The starting design is a nanobody (VHH) modelled against TrmJ, a tRNA methyltransferase from Comamonadaceae. It sits with its CDR3 loop spread across the target's surface and its framework supporting it from the side. All structures and binding outcomes here come from computation, and none has been measured.

Target: METRFVLINTSHAGNVGAAARAMRVMGFDDLVLVAPRWSDVLTRDETVQRASGALDVLERARIVATLDEALEGMSYLCATAMTPRDFGPPTFSPREHLGALAQSPHSVAFLFGSERFGMSNDDVYRCHAALTIPTDPEFGSLNLGAAIQVIAYEWRTALGGFATDAVRPEPVTRLADARAVAGMLQHWEQSLVQIGFLDPEAPKKLMPRLNQMFNRAQLSPEEIHILRGVAKAMAEAASKAKP

Starting nanobody: QVQLQESGGGLVQAGGSLRLSCAASGSLFSLSHAGWYRQAPGKEREFVAGINSLGSTDYADSVKGRFTISRDNAKNTVYLQMNSLKPEDTAVYYCAVWVPIPVGGGGRGFLYFLYWGQGTQVTVSS

Predicted structure:
């Protein structure tokens, strides 16, 4: 299973660099240019500058004369289109289609047309599906490099994505067992009696209510130690309060 | 598996007409998109005409007004009526169909697979 990005008749070196960067950020490295405006586009200063360190993608990239050459070895072809005037392959948003595609064994090529004219109908009709990125209908002009970044992100996400380093509450990995909770509650009962808070001759419902509360808390063994420490401190404070 | 069978090609004089047929096997043809493509010797395969599952059509500029694509879902067949033929229409003509295949596992969509016929020769003599 391989992923290829194919740029057809690309006219601006900056967009080739942006494509290389967008691909590299998402872990893709197979870039093919079909008949770009400049035969030396991969080495132009603007291309290298805009790639912003993704030189490995540029070094592996190929320039070919025909779309047939660019598609060798690919088994599922996704066109990109600005509007859904689709009389060939069915049209989807990337979100609608790429999830299903990622579950398949296909080697997938994503095809992008020129900056001004997009993909020709002839090229689109060779594809299995067409992808249209939904945009504000009053301003649907999406730069080629940006379109490539959106497709690369959606495809990486469909393939399982990359982990994020978000700060999250640490999950409880192991709960204290019922015996540990019961032992802690017995310790609390003794200390509460010593400080005069719990009257053993008229206990009411204090210990059943504490039992319910602490069992709802899903305590870890570390938290049991904390609560036992509190009980100990209560008892020590009470014993020091004598004459 | 979908299989496509073209018919109706042959030799015809300039100005004449031919009707190509493409019969598809399979049960989801009514949901398919279909088209006709051609390839002359030494040239790349090029789009001729397309028709979607709802019957909307599109044509290459070089054939607009002369060729008509249609479909008969009851017969799983796509047609290309070619009128006012010119020698430059000489090519092998291929039927293409985008057939939806349900994705069963964790997904609930379709993948579309492009199937090609074997081709039928059209030769237009001057």
């Amino acid at each position: 299973m391989e992923t290829r990005f194919v740029l057809i008749n690309t006219s601006h070196a900056g967009n080739v660099g942006a494509a290389a960067r967008a691909m590299r950020v998402m872990g893709f490295d197979d870039l093919v240019l079909v008949a770009p405006r400049w035969s030396d586009v991969l080495t132009r200063d603007e291309t290298v500058q805009r790639a912003s360190g993704a030189l490995d993608v540029l070094e592996r990239a190929r320039i070919v004369a025909t779309l047939d050459e660019a598609l060798e070895g690919m088994s599922y072809l996704c066109a990109t289109a600005m509007t859904p005037r689709d009389f060939g392959p069915p049209t989807f948003s990337p979100r609608e289609h790429l999830g299903a595609l990622a579950q398949s064994p296909h080697s997938v090529a994503f095809l992008f047309g020129s900056e001004r004219f997009g993909m020709s109908n002839d090229d689109v009709y060779r594809c299995h599906a067409a992808l249209t990125i939904p945009t504000d209908p009053e301003f649907g002009s999406l730069n080629l490099g940006a379109a490539i970044q959106v497709i690369a992100y959606e495809w990486r996400t469909a393939l399982g994505g990359f982990a994020t380093d978000a700060v999250r509450p640490e999950p409880v990995t192991r709960l204290a067992d019922a015996r540990a909770v019961a032992g802690m509650l017995q310790h609390w009962e003794q200390s509460l009696v010593q400080i005069g808070f719990l009257d053993p001759e008229a206990p009411k419902k204090l210990m059943p209510r504490l039992n319910q509360m602490f069992n709802r808390a899903q305590l870890s063994p570390e938290e049991i130690h904390i609560l036992r420490g509190v009980a100990k401190a209560m008892a020590e404070a009470a014993s020091k309060a004598k004459p | 598996q979908v299989q496509l069978q073209e018919s109706g090609g042959g030799l015809v004089q300039a100005g004449g007409s031919l009707r190509l047929s493409c019969a598809a096997s399979g049960s989801l043809f009514s949901l398919s998109h279909a088209g006709w493509y051609r390839q002359a010797p030494g040239k790349e395969r090029e789009f001729v005409a397309g028709i979607n599952s709802l019957g909307s059509t599109d044509y290459a500029d070089s054939v607009k007004g002369r060729f008509t694509i249609s479909r008969d879902n009851a017969k799983n067949t796509v047609y290309l009526q070619m009128n006012s033929l010119k020698p430059e229409d000489t090519a092998v003509y291929y039927c293409a169909v985008w057939v939806p295949i349900p994705v069963g596992g964790g997904g609930r969509g379709f993948l579309y697979f492009l199937y090609w016929g074997q081709g039928t020769q059209v030769t237009v003599s001057s």

Residues are numbered sequentially along each chain, not by an antibody scheme. In CDR3, Trp98 packs against the target's Gly88, Pro89, Pro90, Tyr125 and His128 and hydrogen-bonds to the backbone of Cys127. The binder's Leu111 and Tyr112 both meet the target's strand residue Tyr76, while framework residues Tyr37 and Phe47 rest on the target's Tyr125.

## Trial 1: positions 33 and 111

The binder's His33, in CDR1, hydrogen-bonds to the backbone of the target's Gly88 and packs on Pro90. Its Leu111, in CDR3, lies against the target's Tyr76, Ala100 and Leu101. Are histidine 33 to leucine and leucine 111 to histidine together good or bad for predicted binding?

Very bad, and no reliable pose emerges. Leucine cannot make the side-chain hydrogen bond, and histidine brings polarity to a greasy patch, so either could be responsible.

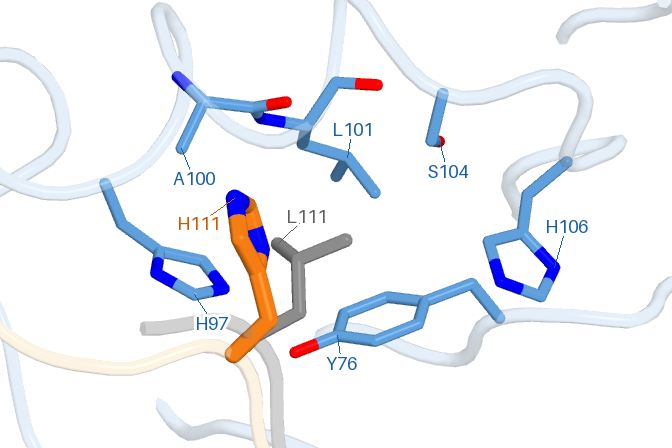
Leucine 111 to histidine, overlaid on the earlier pose near Tyr76, Ala100 and Leu101, with the old side chain gray, the new one orange and target residues blue. Each close-up shows one of several predicted models, with close polar atoms joined by dashes; the discussion ignores those that don't recur across predictions.

## Trial 2: positions 52 and 111

Asn52, in the binder's CDR2, only grazes the target's Asp86 and Phe87. Would one anticipate weaker predicted binding from asparagine 52 to threonine, combined with leucine 111 to asparagine on the same greasy patch as before?

Yes, much weaker binding is predicted, and the placement becomes uncertain. Both polar replacements of Leu111 accompany large losses, suggesting a need for hydrophobic packing, though neither is tested alone.

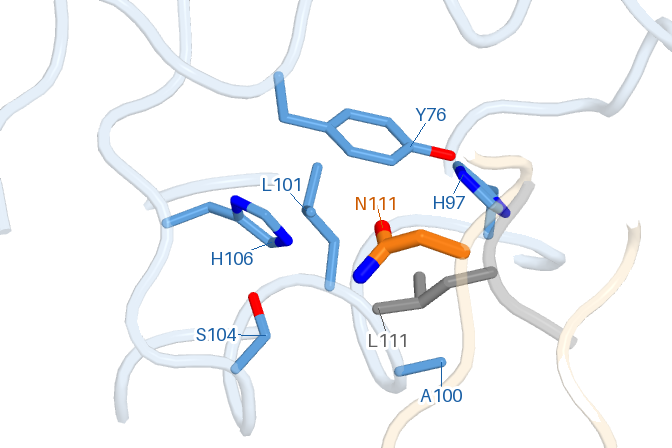
Leucine 111 to asparagine, overlaid on the earlier pose beside the target's Tyr76, Ala100 and Leu101.

## Trial 3: positions 33 and 112

The binder's Tyr112, in CDR3, packs on the target's Pro90 and Phe92, and its backbone hydrogen-bonds to Tyr76. What does tyrosine 112 to phenylalanine do to predicted affinity, alongside histidine 33 to threonine at the Gly88 contact?

The pair reduces it sharply, leaving no dependable pose. Phenylalanine retains the ring and backbone, so the listed contacts of Tyr112 offer no clear explanation, and threonine may share the blame.

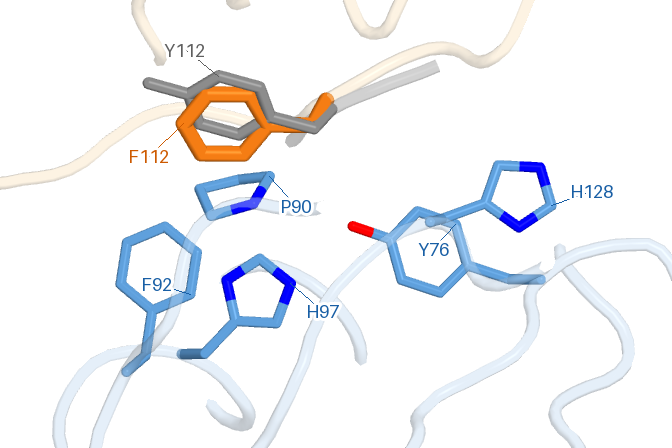
Tyrosine 112 to phenylalanine, overlaid on the earlier pose near the target's Tyr76, Pro90 and Phe92.

## Trial 4: positions 33 and 107

Gly107, in the binder's CDR3, makes no lasting target contact. Is glycine 107 to alanine, with histidine 33 to tyrosine beside the target's Gly88 and Pro90, harmful or helpful to the modelled complex?

Very harmful, with no trustworthy arrangement of the partners. Tyrosine may be too long to reproduce histidine's bond, or alanine may restrict a turn in CDR3.

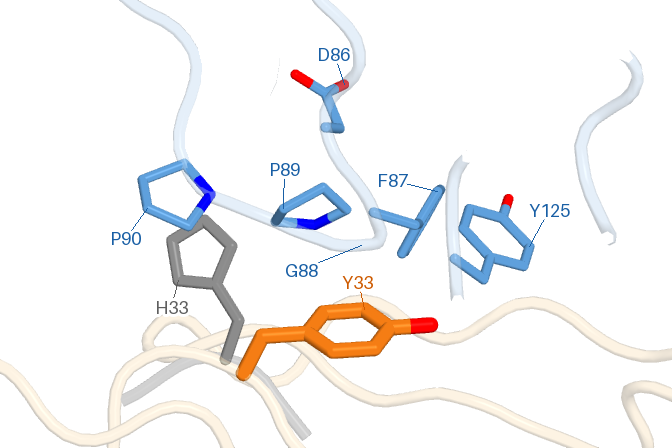
Histidine 33 to tyrosine, near the target's Phe87, Gly88 and Pro90.

## Trial 5: position 33

The binder's His33 still holds the target's Gly88 and Pro90. Is histidine 33 to threonine, on its own, good or bad for predicted binding?

Bad, though less severely than the earlier pairs, and the pose is again unreliable. Shorter threonine probably cannot reach the Gly88 backbone, a contact that seems to matter in this starting arrangement.

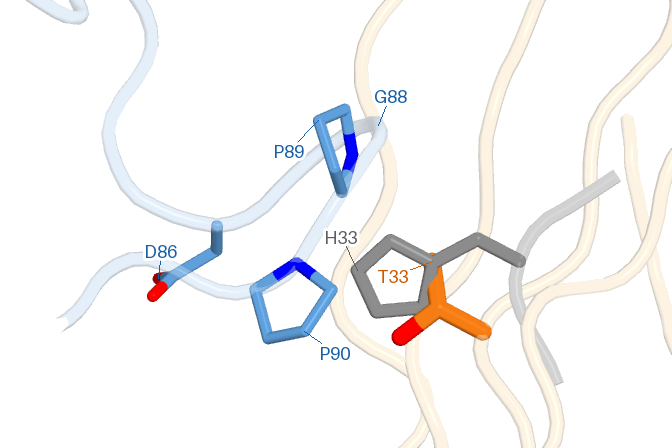
Histidine 33 to threonine, near the target's Asp86, Gly88 and Pro90.

## Trial 6: positions 110 and 114

In the binder's CDR3, Phe110 brushes the target's His97, and Leu114 packs against Arg126. Would the variant with phenylalanine 110 to glutamine plus leucine 114 to tyrosine be expected to bind less well than the running best?

Yes, far weaker binding is predicted, with no credible pose. Tyrosine might crowd the target, or Phe110 might support the loop's shape; the effects cannot be separated.

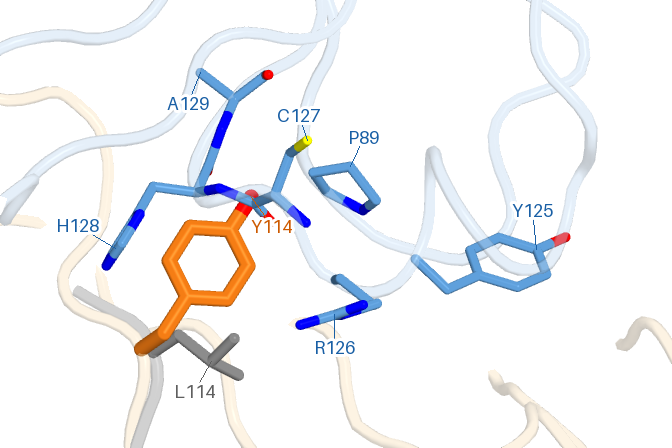
Leucine 114 to tyrosine, overlaid on the earlier pose near the target's Tyr125, Arg126 and His128.

## Trial 7: positions 33 and 51

Ile51, in the binder's CDR2, lightly touches the target's Phe87. What happens to predicted affinity with isoleucine 51 to valine and, at the Gly88 contact, histidine 33 to phenylalanine?

It falls steeply, and the binder finds no convincing placement. Phenylalanine offers a ring without a hydrogen-bonding group, which fits a role for histidine's bond in this pose, although valine may contribute.

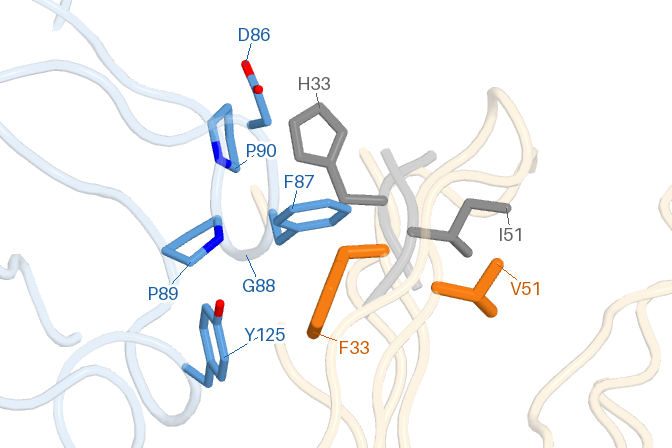
Histidine 33 to phenylalanine and isoleucine 51 to valine, with the target's Phe87, Gly88 and Pro90.

## Trial 8: positions 98 and 103

The binder's Trp98 spans the target's Gly88 to Pro90, Tyr125 and His128 and bonds to Cys127. Further along CDR3, Val103 packs on the target's Ala100. Are tryptophan 98 to phenylalanine and valine 103 to phenylalanine harmful or helpful to the modelled complex?

Strongly harmful, and the pose is left in doubt. Losing tryptophan's broad ring and its NH donor is a plausible cause, as is extra bulk at 103.

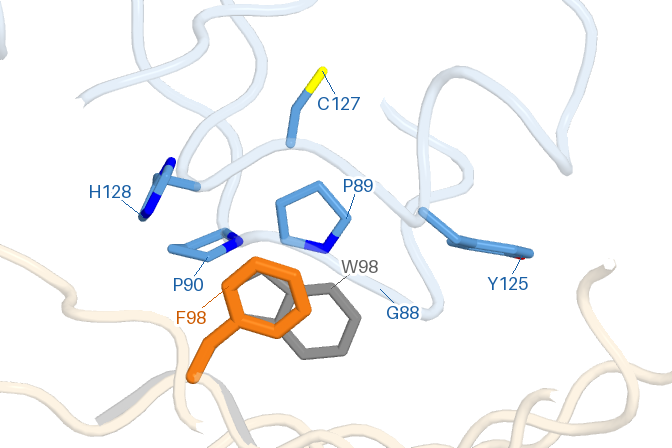
Tryptophan 98 to phenylalanine, overlaid on the earlier pose among the target's Pro89, Pro90, Tyr125 and Cys127.

## Trial 9: position 103

The binder's Val103 rests on Ala100, in a target helix. Is valine 103 to proline good or bad for predicted binding?

Good, and this variant becomes the running best. Pro103 only skims the target's Ala100 and Ser104, but the pose shifts and the binder's Asn52 gains a hydrogen bond to the backbone of the target's Asp86. Proline restricts backbone motion, so the benefit probably comes from loop shape more than direct packing.

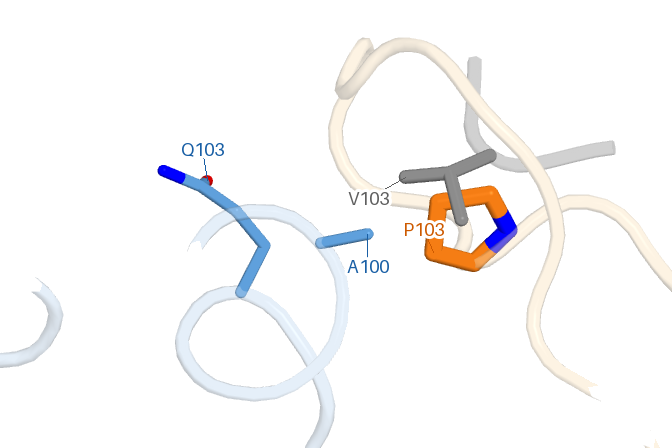
Valine 103 to proline, beside the target's Ala100 and Gln103.

## Trial 10: positions 33 and 114

In the running best, the binder's His33 packs on the target's Asp86, Gly88 and Pro90 and keeps its bond to Gly88. Leu114 still meets the target's Arg126. Would one anticipate weaker predicted binding from histidine 33 to threonine with leucine 114 to proline?

No, better binding is predicted, and both changes carry forward. Thr33 packs on the target's Phe87, Pro114 on His128, and framework Trp116 now reaches Tyr125. The binder gives up Phe47's contact with Tyr125 and Asn52's bond to Asp86.

Threonine alone lowered predicted binding in the starting design, so its effect apparently depends on context. The prolines may seat the binder in a way that no longer needs histidine.

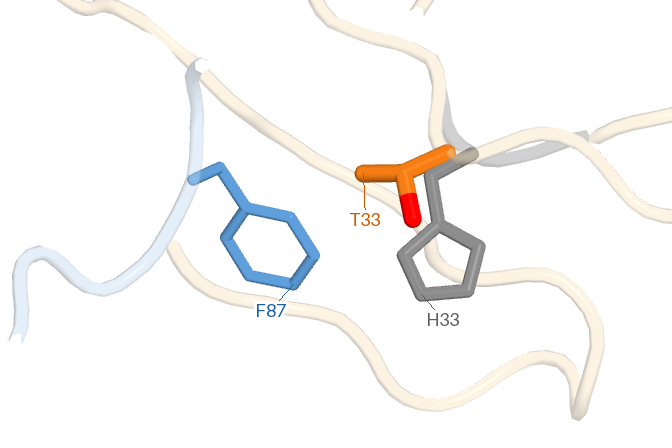
Histidine 33 to threonine beside the target's Phe87, with the old binder overlaid on the new pose.

## Trial 11: positions 28 and 34

Neither Leu28 nor Ala34, both in the binder's CDR1, holds a steady target contact. What do leucine 28 to glycine and alanine 34 to valine do to predicted affinity?

They raise it, and both join the running best. Gly28 stays clear of the target, Val34 just grazes its Phe87, and the backbone of framework Arg45 gains a hydrogen bond to the target's Asp122. Local contacts explain little, so an indirect adjustment of the binder seems likely.

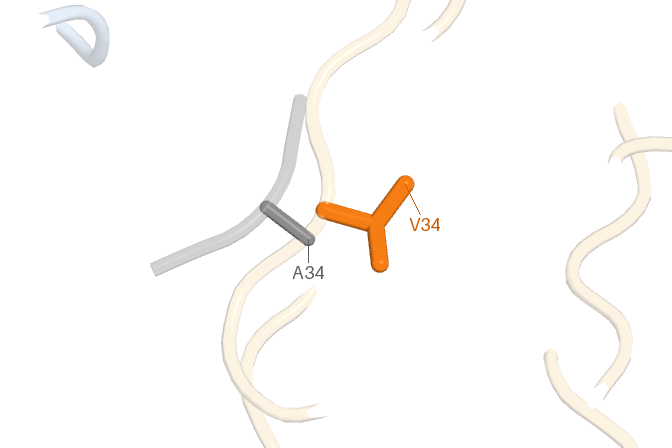
Alanine 34 to valine, with no target residue near enough to draw.

## Trial 12: positions 110 and 113

In the binder's CDR3, Phe110 brushes the target's His97 and Ala100, while Phe113 packs among Tyr76, His106 and His128. Are phenylalanine 110 to tryptophan and phenylalanine 113 to aspartate harmful or helpful to the modelled complex?

Very harmful, and no reliable pose remains. Aspartate replaces a well-packed ring with a small charged group that is costly to bury. That is the likelier cause, though tryptophan's bulk cannot be excluded.

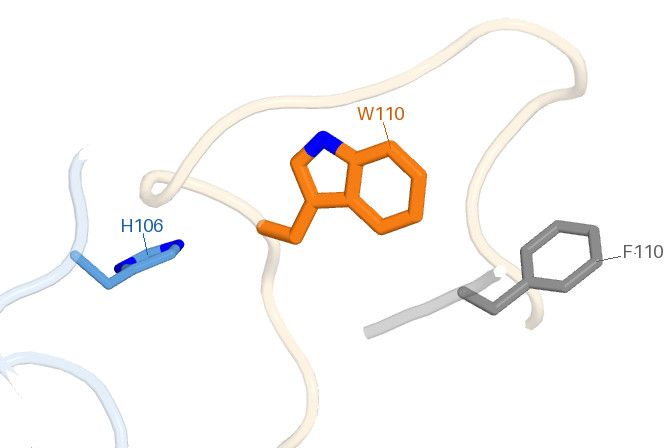
Phenylalanine 110 to tryptophan, overlaid on the earlier pose near the target's His106.

## Trial 13: position 102

Pro102, in the binder's CDR3, has no persistent target contact. Is proline 102 to alanine good or bad for predicted binding?

Neither, so the running best keeps proline. Alanine makes no steady contact either, suggesting that this proline matters little to packing or loop shape.

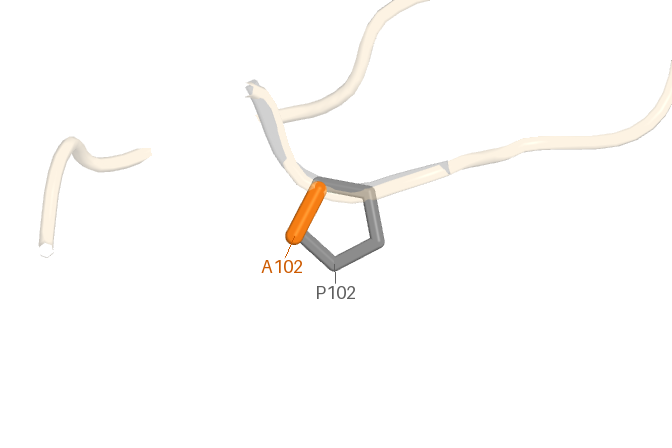
Proline 102 to alanine, with no target residue close enough to show.

## Trial 14: positions 50 and 51

Gly50 and Ile51, in the binder's CDR2, both graze the target's Phe87. Would one anticipate weaker predicted binding from glycine 50 to asparagine with isoleucine 51 to proline?

No, comparable binding is predicted, and the running best stands. Asn50 packs on Phe87, while Pro51 loses touch and Thr33 no longer packs there. The binder's Glu44 packs on the target's Asn121, and its Asp58 escapes a like-charge encounter with the target's Asp86. These gains and losses may simply cancel.

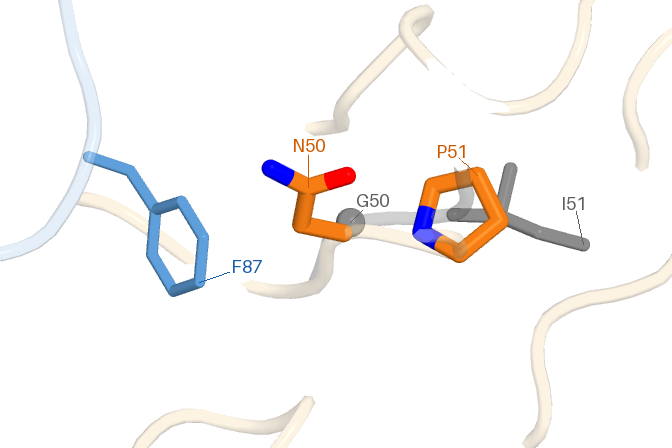
Glycine 50 to asparagine and isoleucine 51 to proline, beside the target's Phe87.

## What the target wants

The best design overall comes from trial 11. It carries leucine 28 to glycine, histidine 33 to threonine, alanine 34 to valine, valine 103 to proline and leucine 114 to proline. Its predicted binding is far better than the starting design's, and its interface is modelled with confidence.

Final nanobody: QVQLQESGGGLVQAGGSLRLSCAASGSGFSLSTVGWYRQAPGKEREFVAGINSLGSTDYADSVKGRFTISRDNAKNTVYLQMNSLKPEDTAVYYCAVWVPIPPGGGGRGFLYFPYWGQGTQVTVSS

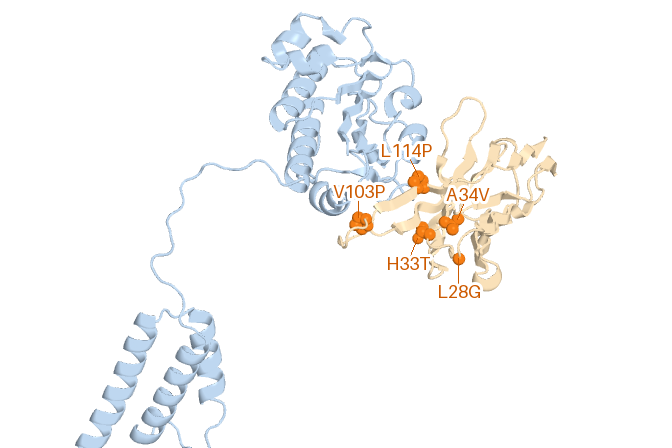
The whole final complex, with the target pale blue, the binder pale orange and side chains that differ from the start as orange spheres.

The predictions favor a hydrophobic, largely aromatic CDR3 core. They point to tryptophan at 98 for broad packing and the bond to the target's Cys127, leucine at 111 against Tyr76, Ala100 and Leu101, tyrosine at 112 over Pro90 and Phe92, and phenylalanine at 113 among Tyr76, His106 and His128. These preferences are inferred from contacts and paired changes.

Around that core, they favor proline at 103, the one gain traced to a single change, and proline at 114 paired with threonine at 33. The binder's Thr33, Phe47 and Asp58 pack on the target's Phe87, while its Tyr37, Arg45 and Trp116 cover Tyr125. Framework hydrogen bonds from Tyr37, Glu44 and Arg45 reach the target's Gly88, Asn121 and Asp122, respectively.

The predictions argue against polar side chains at 111, charge at 113, a smaller ring at 98, and replacing His33 while CDR3 still has its starting sequence.